# Reading a Mixed Surface: A Nanobody on an Aspartyl-tRNA Synthetase

The nanobody in this study covers a face of the target built from neighboring strands and the loops beside them. Part of that face is oily and aromatic, and around it sit acidic and basic side chains, so a binder must satisfy both greasy and charged neighbors. The target is an aspartyl-tRNA synthetase from Alphaproteobacteria, and the chain shown may be only one of its domains. No laboratory measurement lies behind this account: the structures and the binding outcomes are all computed predictions.

Target sequence: MAIRHLAAAAVSLALAGAACAAESRGPVTNLPLPRYVSMKAATGNVRRGPSLTHKIDWVFKRRGMPLEITAEYGHWRRVQDRDGAGGWVHYALLSGVRTVLVEEDMLTVHARPDTRAPVTAAFELGVVARLGECETEWCEISAGGYSGWAPKKKLWGVAPDELRE

Starting nanobody: QVQLVESGGGSVQPGESLRLSCQASGRISRFSVMAWYRQAPGKQRELVARISDSGFEIYGDSAWGRFTISRDNTRNTVYLQMTSLNVEDTAVYYCNGTTYDPELKRPTDSYWGRGTQVTVSS

The two are predicted to dock like this:
Amino acid sequence: MAIRHLAAAAVSLALAGAACAAESRGPVTNLPLPRYVSMKAATGNVRRGPSLTHKIDWVFKRRGMPLEITAEYGHWRRVQDRDGAGGWVHYALLSGVRTVLVEEDMLTVHARPDTRAPVTAAFELGVVARLGECETEWCEISAGGYSGWAPKKKLWGVAPDELRE
Amino acid sequence: QVQLVESGGGSVQPGESLRLSCQASGRISRFSVMAWYRQAPGKQRELVARISDSGFEIYGDSAWGRFTISRDNTRNTVYLQMTSLNVEDTAVYYCNGTTYDPELKRPTDSYWGRGTQVTVSS
Repeated sequence: MAIRHLAAAAVSLALAGAACAAESRGPVTNLPLPRYVSMKAATGNVRRGPSLTHKIDWVFKRRGMPLEITAEYGHWRRVQDRDGAGGWVHYALLSGVRTVLVEEDMLTVHARPDTRAPVTAAFELGVVARLGECETEWCEISAGGYSGWAPKKKLWGVAPDELRE
Repeated sequence: QVQLVESGGGSVQPGESLRLSCQASGRISRFSVMAWYRQAPGKQRELVARISDSGFEIYGDSAWGRFTISRDNTRNTVYLQMTSLNVEDTAVYYCNGTTYDPELKRPTDSYWGRGTQVTVSS
């Protein structure tokens, strides 16, 4: 009695279809977490927890510095800089104006998002630039009256999959 | 291998000033962050101040308003200008440099000096 049922149990290979992971959102603002913001104030107290009664661990000093918000509670945001320093700051110290850090010395920027396009400027390592449009691999940035397109991978302050108009 | 050498420590009276220097044997520009830490007897090492390659400054609460960090890439040196010193500032002060991987978007290697003693006594 040979059972030649190649009746595939239709093993539905659940191909890894894009599992649409729900985007994480802040419980206060309903904005994405994590997300990038910038320092609005020139200086700011950074605390262990989300209230004025918590110890100040640091004082940050640089208007326009890009920061990443990782948590929200009331009027407070937990932020982290590129180098891992962070804590809780009052939301009034932050701005939605987007900036990025240039992560390559003499980073050339281009008239179009293409390495063969004309170079419009070169930015020094550590320049803080205003973030403009973003495509899949490129963002337009500006500083010091100059602008151009840079590879997203050479910037800190923009997510790898982030698009901006 | 990069070496960091601190100098400028010493003994002073309360209210006086000192300037610490940290000289790197290699290019200081390879460090995304340069910092001063301190450790008093019987205490944990704590951050005093740090400065990034973008000029972003971070101060510990006890240093804010009294101490200033600065970085000179052409001289391969980081400085800590200390003013209004008090007895609680007595510690060994350590220079630290941290490298960063821009592809992985995270800090990588950390380098420490041997420290310089600062003593504030009346």

Residues are numbered sequentially along each chain, not by an antibody scheme. In the starting model, the binder's second binding loop, CDR2, does most of the work. Its F56 lies over the target's F60, M65 and L67, I58 rests on W58 and F60, and E57 pairs with K61. R50 forms salt bridges with D81 and D83, while D53 forms one with R82. From CDR3, Y100 and K105 reach the target's E103.

## 1. F56Y

F56, in CDR2, sat among the target's F60, K61, R62, M65, L67 and D81. The swap to tyrosine kept the ring and added a hydroxyl. The model said F56Y would weaken the interface with the target, so F56 stayed. Y56 kept most of these neighbors but lost L67, and S32 elsewhere lost its hydrogen bond to D83. The likely reason is that a polar hydroxyl gains little in a largely greasy pocket.

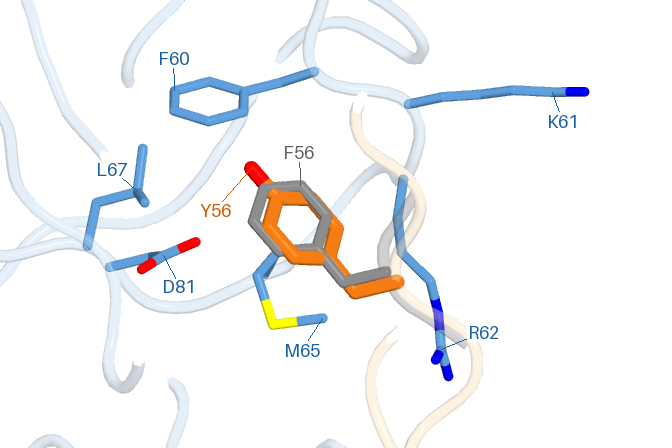
F56Y, with the old side chain in gray, the new one in orange and the target's F60, K61, R62, M65, L67 and D81 in blue. In every panel, a dashed line is a polar contact in that particular model; the text follows the consensus of the predictions, so the two can differ.

## 2. D53N

D53, also in CDR2, held the target's R82 through a salt bridge. Asparagine is close in size but carries no charge. In terms of binding, D53N was predicted to be a large step backward from the best design so far, and D53 was kept. N53 no longer reached R82 and only grazed L125 and G126. Losing the charged partnership with R82 probably accounts for much of the drop.

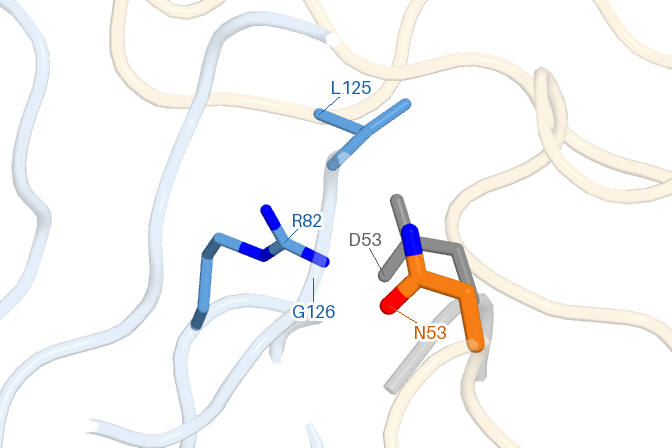
D53N beside the target's R82, L125 and G126.

## 3. R50P

R50, at the start of CDR2, made salt bridges with the target's D81 and D83. Proline replaced it in this variant. After R50P, the binder was predicted to hold on to the target far more loosely than the best design so far, which therefore did not change. The model gave no reliable placement for the variant, so its contacts cannot be read. Proline has no positive charge to offer two acids, which is the plainest likely cause.

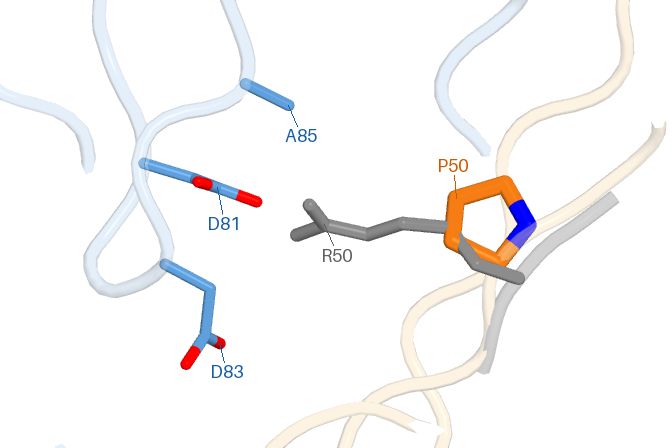
R50P, laid onto the earlier design's pose, near the target's D81, D83 and A85.

## 4. S54D

S54 sits in CDR2 against the target's G126, and its backbone hydrogen-bonds to R62. The swap brought in aspartate, which is larger and negatively charged. The model said S54D would greatly weaken the interface with the target, and S54 remained. No dependable pose emerged, so the new contacts are unknown. One plausible reading is that the spot beside G126 has little room for anything bigger than serine.

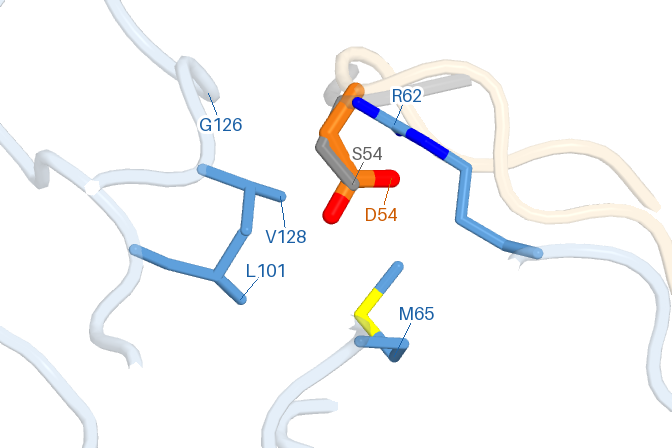
S54D near the target's R62, M65, L101, G126 and V128.

## 5. Y100R

Y100, in CDR3, lay against the target's R82 and E103 and hydrogen-bonded to E103. Arginine exchanges the aromatic ring for a long, positively charged chain. In terms of binding, Y100R was a predicted improvement over the best design so far, and it was carried forward. R100 formed a salt bridge with E103 and a hydrogen bond to the backbone of R82, although it also sat close to R82's like charge. Contacts from S32, K105 and P107 were lost. The attraction to E103 probably outweighed these costs.

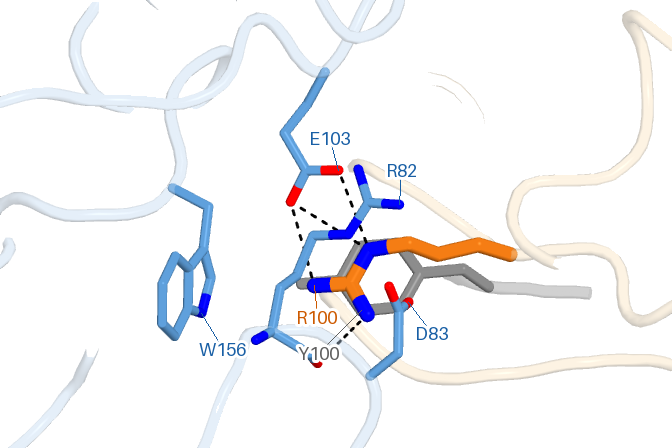
Y100R beside the target's R82, D83, E103 and W156.

## 6. D53Y + S54V + E57Q

Three neighboring CDR2 residues changed at once. D53 had bridged to the target's R82, S54 had touched G126 and bonded to R62 through its backbone, and E57 had paired with K61 through both backbone and side chain. After D53Y + S54V + E57Q, the binder was predicted to hold on to the target far more loosely than the best design so far, and none of the three was kept. The pose was too uncertain to interpret. The set removed two negative charges that had faced basic residues, but the separate effects cannot be told apart.

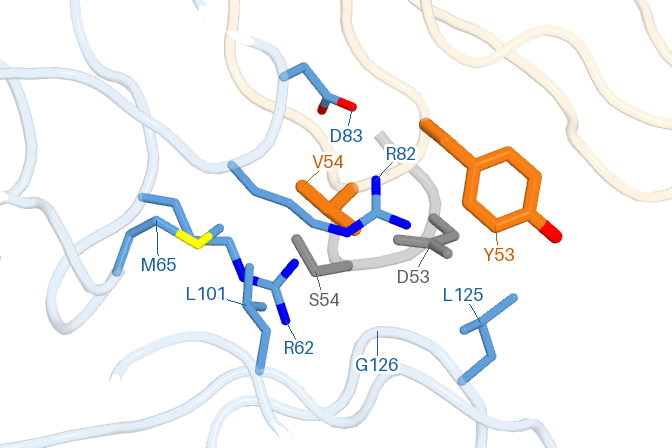
S54V and D53Y near the target's R62, M65, R82, D83, L101, L125 and G126.

## 7. S54F

Here S54, still against the target's G126 with its backbone bonded to R62, gave way to phenylalanine, a large aromatic residue. The model said S54F would greatly weaken the interface with the target, so serine stayed. F54 nevertheless kept the backbone bond and the contact with G126, and it added R82 and L101. The contacts alone therefore do not explain the loss. The ring's bulk, in a place that had held a small side chain, is a reasonable suspect.

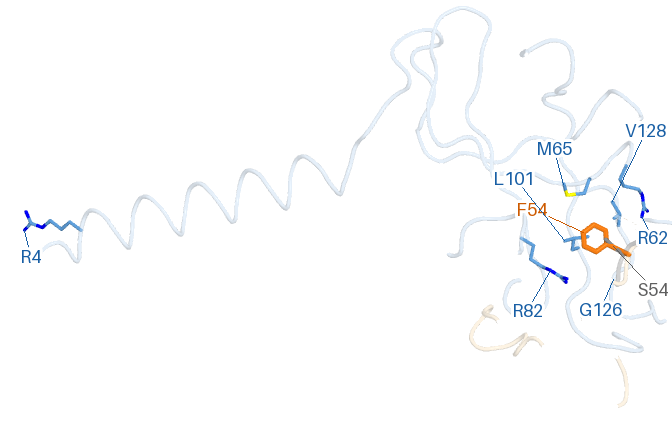
S54F near the target's R4, R62, M65, R82, L101, G126 and V128.

## 8. G55T

G55, next along CDR2, has no side chain and made only slight contact with the target's K61 and R62. Threonine adds a small polar group. In terms of binding, G55T was a predicted improvement over the best design so far, and T55 joined R100 in the design. T55 hydrogen-bonded to R62, while R100 lost its bond to the backbone of R82. A polar side chain beside R62 probably suits this edge better than none.

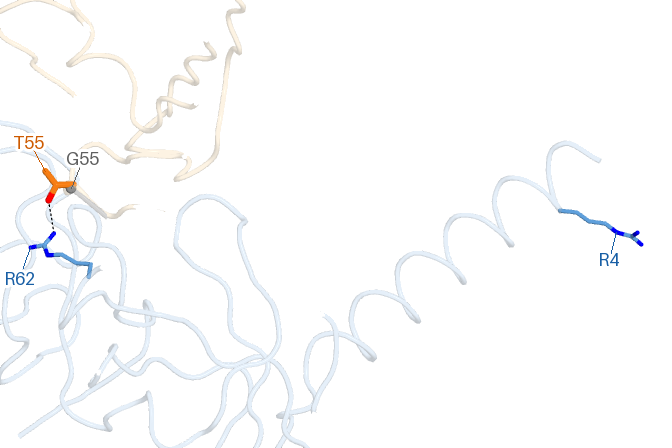
G55T beside the target's R4 and R62.

## 9. F56Y

The phenylalanine-to-tyrosine swap came up again, now alongside T55 and R100. F56 was touching the target's F60, K61, R62, M65 and D81. After F56Y, the binder was predicted to hold on to the target more loosely than the best design so far, and F56 was retained. This time Y56 did hydrogen-bond to D81, though it lost K61, and R100 regained its bond to the backbone of R82. The new bond seemingly did not repay the cost of placing a hydroxyl among greasy neighbors.

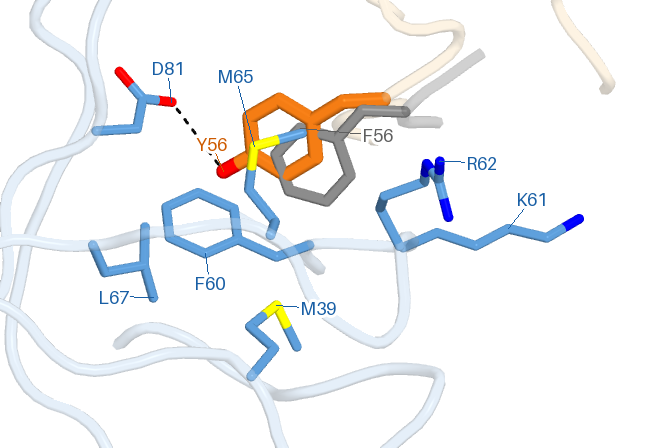
F56Y beside the target's M39, F60, K61, R62, M65, L67 and D81.

## 10. T55D

T55 had been hydrogen-bonding to the target's R62. Aspartate is similar in size but negatively charged. The model said T55D would leave the interface with the target about as strong as before, and the best design so far kept its threonine. D55 merely skimmed K61 and R62, without the hydrogen bond, while P102 gained contact with E103. Attraction between the new negative charge and nearby R62 may have made up for the lost bond.

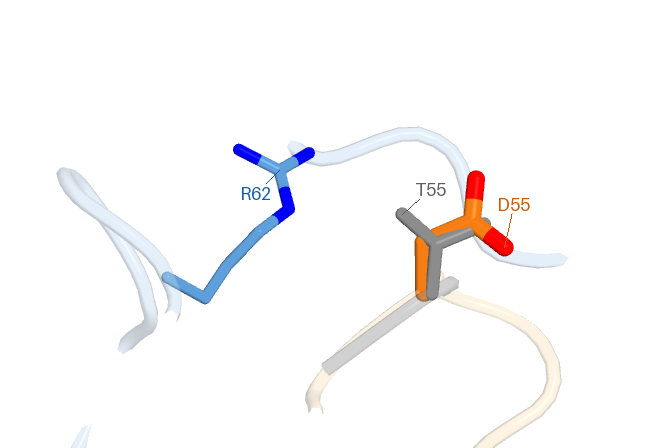
T55D beside the target's R62.

## 11. Y59I

Y59, near the end of CDR2, paired backbone to backbone with the target's V59. Isoleucine is greasy but not aromatic, and it has no hydroxyl. In terms of binding, Y59I was predicted to be a large step backward from the best design so far, and Y59 stayed. The backbone pairing survived, R100 regained its bond to the backbone of R82, and W64 lost T43. These modest shifts do not explain so large a drop. The tyrosine side chain may matter in a way the contacts do not show.

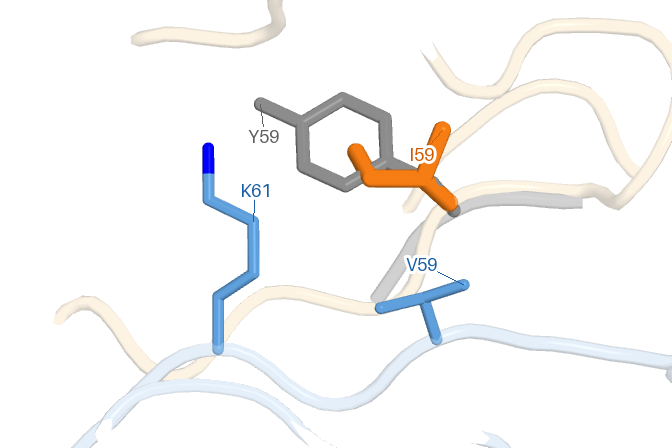
Y59I beside the target's V59 and K61.

## 12. R100Y

This swap put tyrosine back at position 100, where R100 bridged to the target's E103 and lay along R82 despite their like charges. After R100Y, the binder was predicted to hold on to the target more loosely than the best design so far, so arginine stayed. Y100 touched R82 and hydrogen-bonded to E103. K105 regained its salt bridge with E103 and a bond to the backbone of K153, and P107 met D83 again. Even so, a neutral ring probably answers E103 less well than a full positive charge.

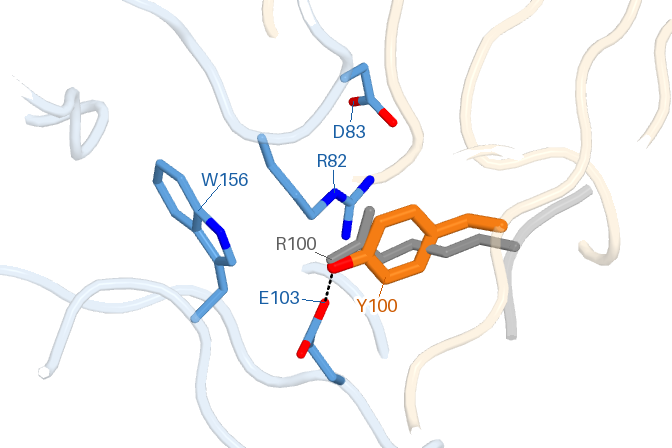
R100Y beside the target's R82, D83, E103 and W156.

## 13. R50W + I58Q + R100Y

R50 was bridging to the target's D81, I58 rested on W58 and F60, and R100 bridged to E103. All three were replaced together. The model said R50W + I58Q + R100Y would greatly weaken the interface with the target, and the best design so far was unchanged. The predicted pose was not trustworthy enough to describe contacts. Two positive charges and one greasy contact were given up together, so the damage cannot be divided among them.

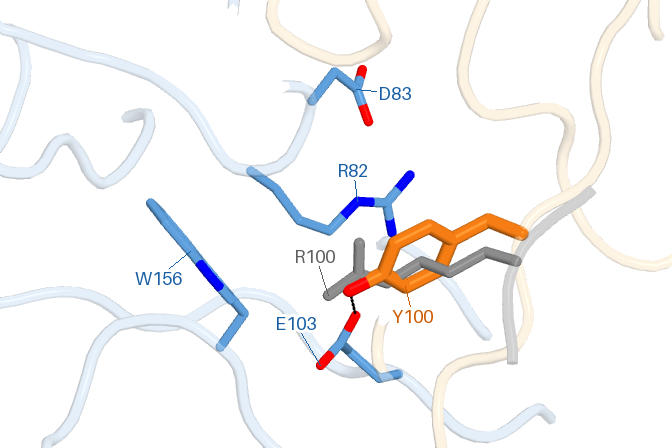
R100Y, one of the three swaps, beside the target's R82, D83, E103 and W156.

## 14. I58M

I58 rested on the target's W58 and F60. Methionine is also nonpolar, but longer and more flexible. In terms of binding, I58M was predicted to be neither a gain nor a loss relative to the best design so far, and isoleucine was kept. M58 held both aromatic neighbors and added A85, while F56 regained L67 and P102 touched E103. Either greasy side chain probably satisfies this aromatic patch.

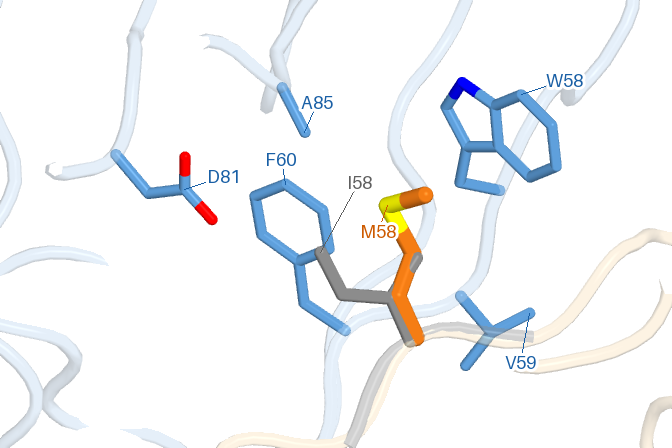
I58M beside the target's W58, V59, F60, D81 and A85.

## 15. T55D + F56Y + K105R

T55 bonded to the target's R62, F56 filled the greasy pocket, and K105 touched K153 and hydrogen-bonded to the backbone of L155. After T55D + F56Y + K105R, the binder was predicted to hold on to the target more loosely than the best design so far, and none was adopted. Y56 bonded to D81, D55 only brushed K61 and R62, and R105 bridged to E103. T55D alone had been about neutral and F56Y alone unfavorable, so F56Y may account for the loss. K105R was never isolated.

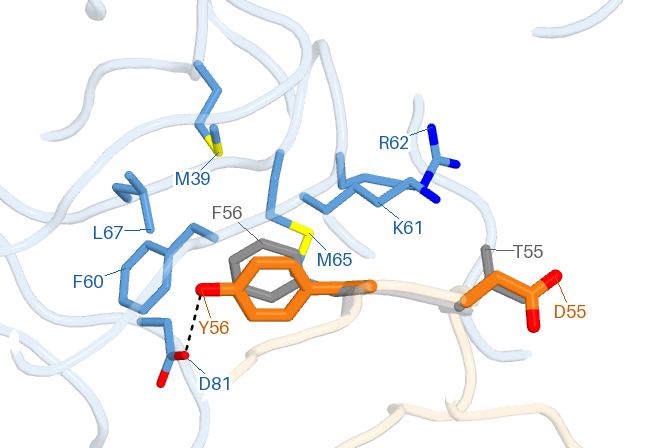
F56Y and T55D near the target's M39, F60, K61, R62, M65, L67 and D81.

## 16. D53N + T55D + P107N

D53 bridged to the target's R82, T55 bonded to R62, and P107, in CDR3, had no steady contact. The model said D53N + T55D + P107N would strengthen the interface with the target, and all three were carried forward. N53 now hydrogen-bonded to R82, N107 bonded to D83, and S54 gained a bond to the backbone of G126. D55 only skimmed K61 and R62. T55D alone had been about neutral, so the gain probably needed one or both of the others, though which is unresolved.

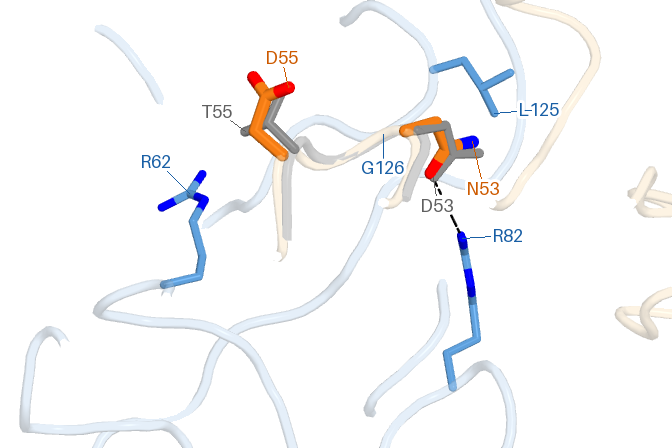
D53N and T55D near the target's R62, R82, L125 and G126.

## 17. R100Y

Position 100 was tested again in the new setting, where R100 still bridged to the target's E103 and lay along R82. In terms of binding, R100Y was a predicted step backward from the best design so far, and R100 stayed. Y100 hydrogen-bonded to E103, and K105 bridged to E103, R50 to D83. However, V33 lost D83, N53 lost R82, and S54 no longer touched G126. The missing positive charge at position 100 again offers a likely reason.

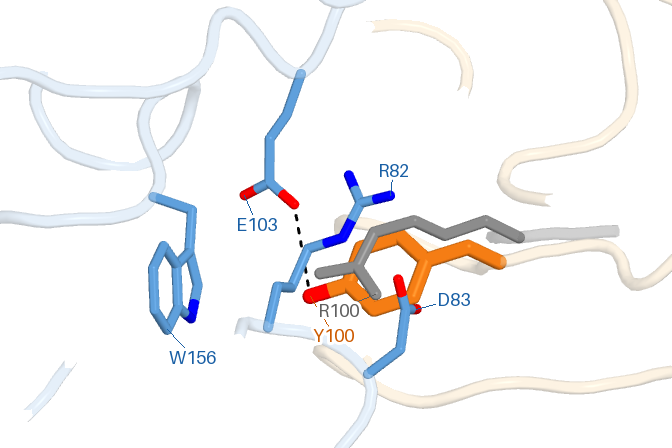
R100Y, with the old binder laid onto the new pose, beside the target's R82, D83, E103 and W156.

## 18. R100P

The same arginine, with its salt bridge to the target's E103, was replaced by proline, which is compact, rigid and uncharged. After R100P, the binder was predicted to hold on to the target far more loosely than the best design so far, and R100 was kept. P100 moved onto L125 and lost E103. N53 gave up R82 for L125 and G126, while R50 gained D83. Proline cannot supply the charge or the hydrogen bond that E103 can use, which probably explains much of the loss.

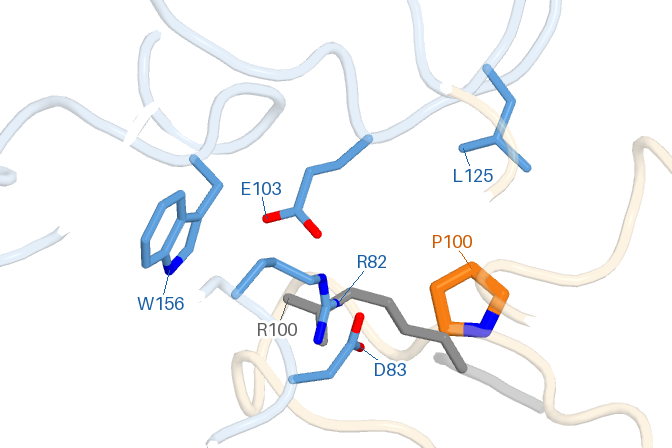
R100P beside the target's R82, D83, E103, L125 and W156.

## The design that emerged

The overall best design carried D53N, G55D, P107N and Y100R relative to the start, with position 55 having passed through threonine. It was predicted to bind far better than the starting nanobody, with a confidently modelled interface.

Final nanobody: QVQLVESGGGSVQPGESLRLSCQASGRISRFSVMAWYRQAPGKQRELVARISNSDFEIYGDSAWGRFTISRDNTRNTVYLQMTSLNVEDTAVYYCNGTTRDPELKRNTDSYWGRGTQVTVSS

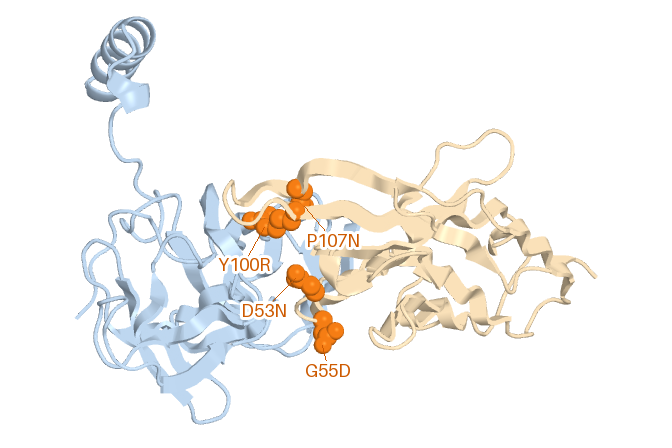
The whole final complex, with the target in pale blue, the binder in pale orange and the side chains that differ from the start as orange spheres.

## What this target wants from a binder

The predictions favor a binder that meets the greasy strands with greasy side chains and the charged rim with matching polar or charged ones. Position 56 favors phenylalanine: tyrosine lost ground even when it bonded to D81. Position 58 accepts isoleucine or methionine against W58 and F60. Position 59 favors tyrosine over isoleucine, for reasons the contacts leave open.

At the acids, arginine is favored at position 50 to face D81, and proline there is best avoided. Arginine is also favored at position 100 to face E103, with tyrosine weaker and proline much worse. Position 54 favors small serine; aspartate and phenylalanine both fared far worse alone, and valine failed only in company.

Near the target's basic residues, position 55 favors threonine or aspartate over glycine. Position 53 depends on its setting: asparagine did badly alone in the starting design, yet belonged to a later winning set in which it bonded to R82. Asparagine at 107 came with that same set, so its own value is unproven. E57 and K105 are sensible to keep, but their replacements were tried only in combinations. The broader lesson is that added contacts do not guarantee a better prediction; the chemistry and size of each side chain must also suit its neighbors.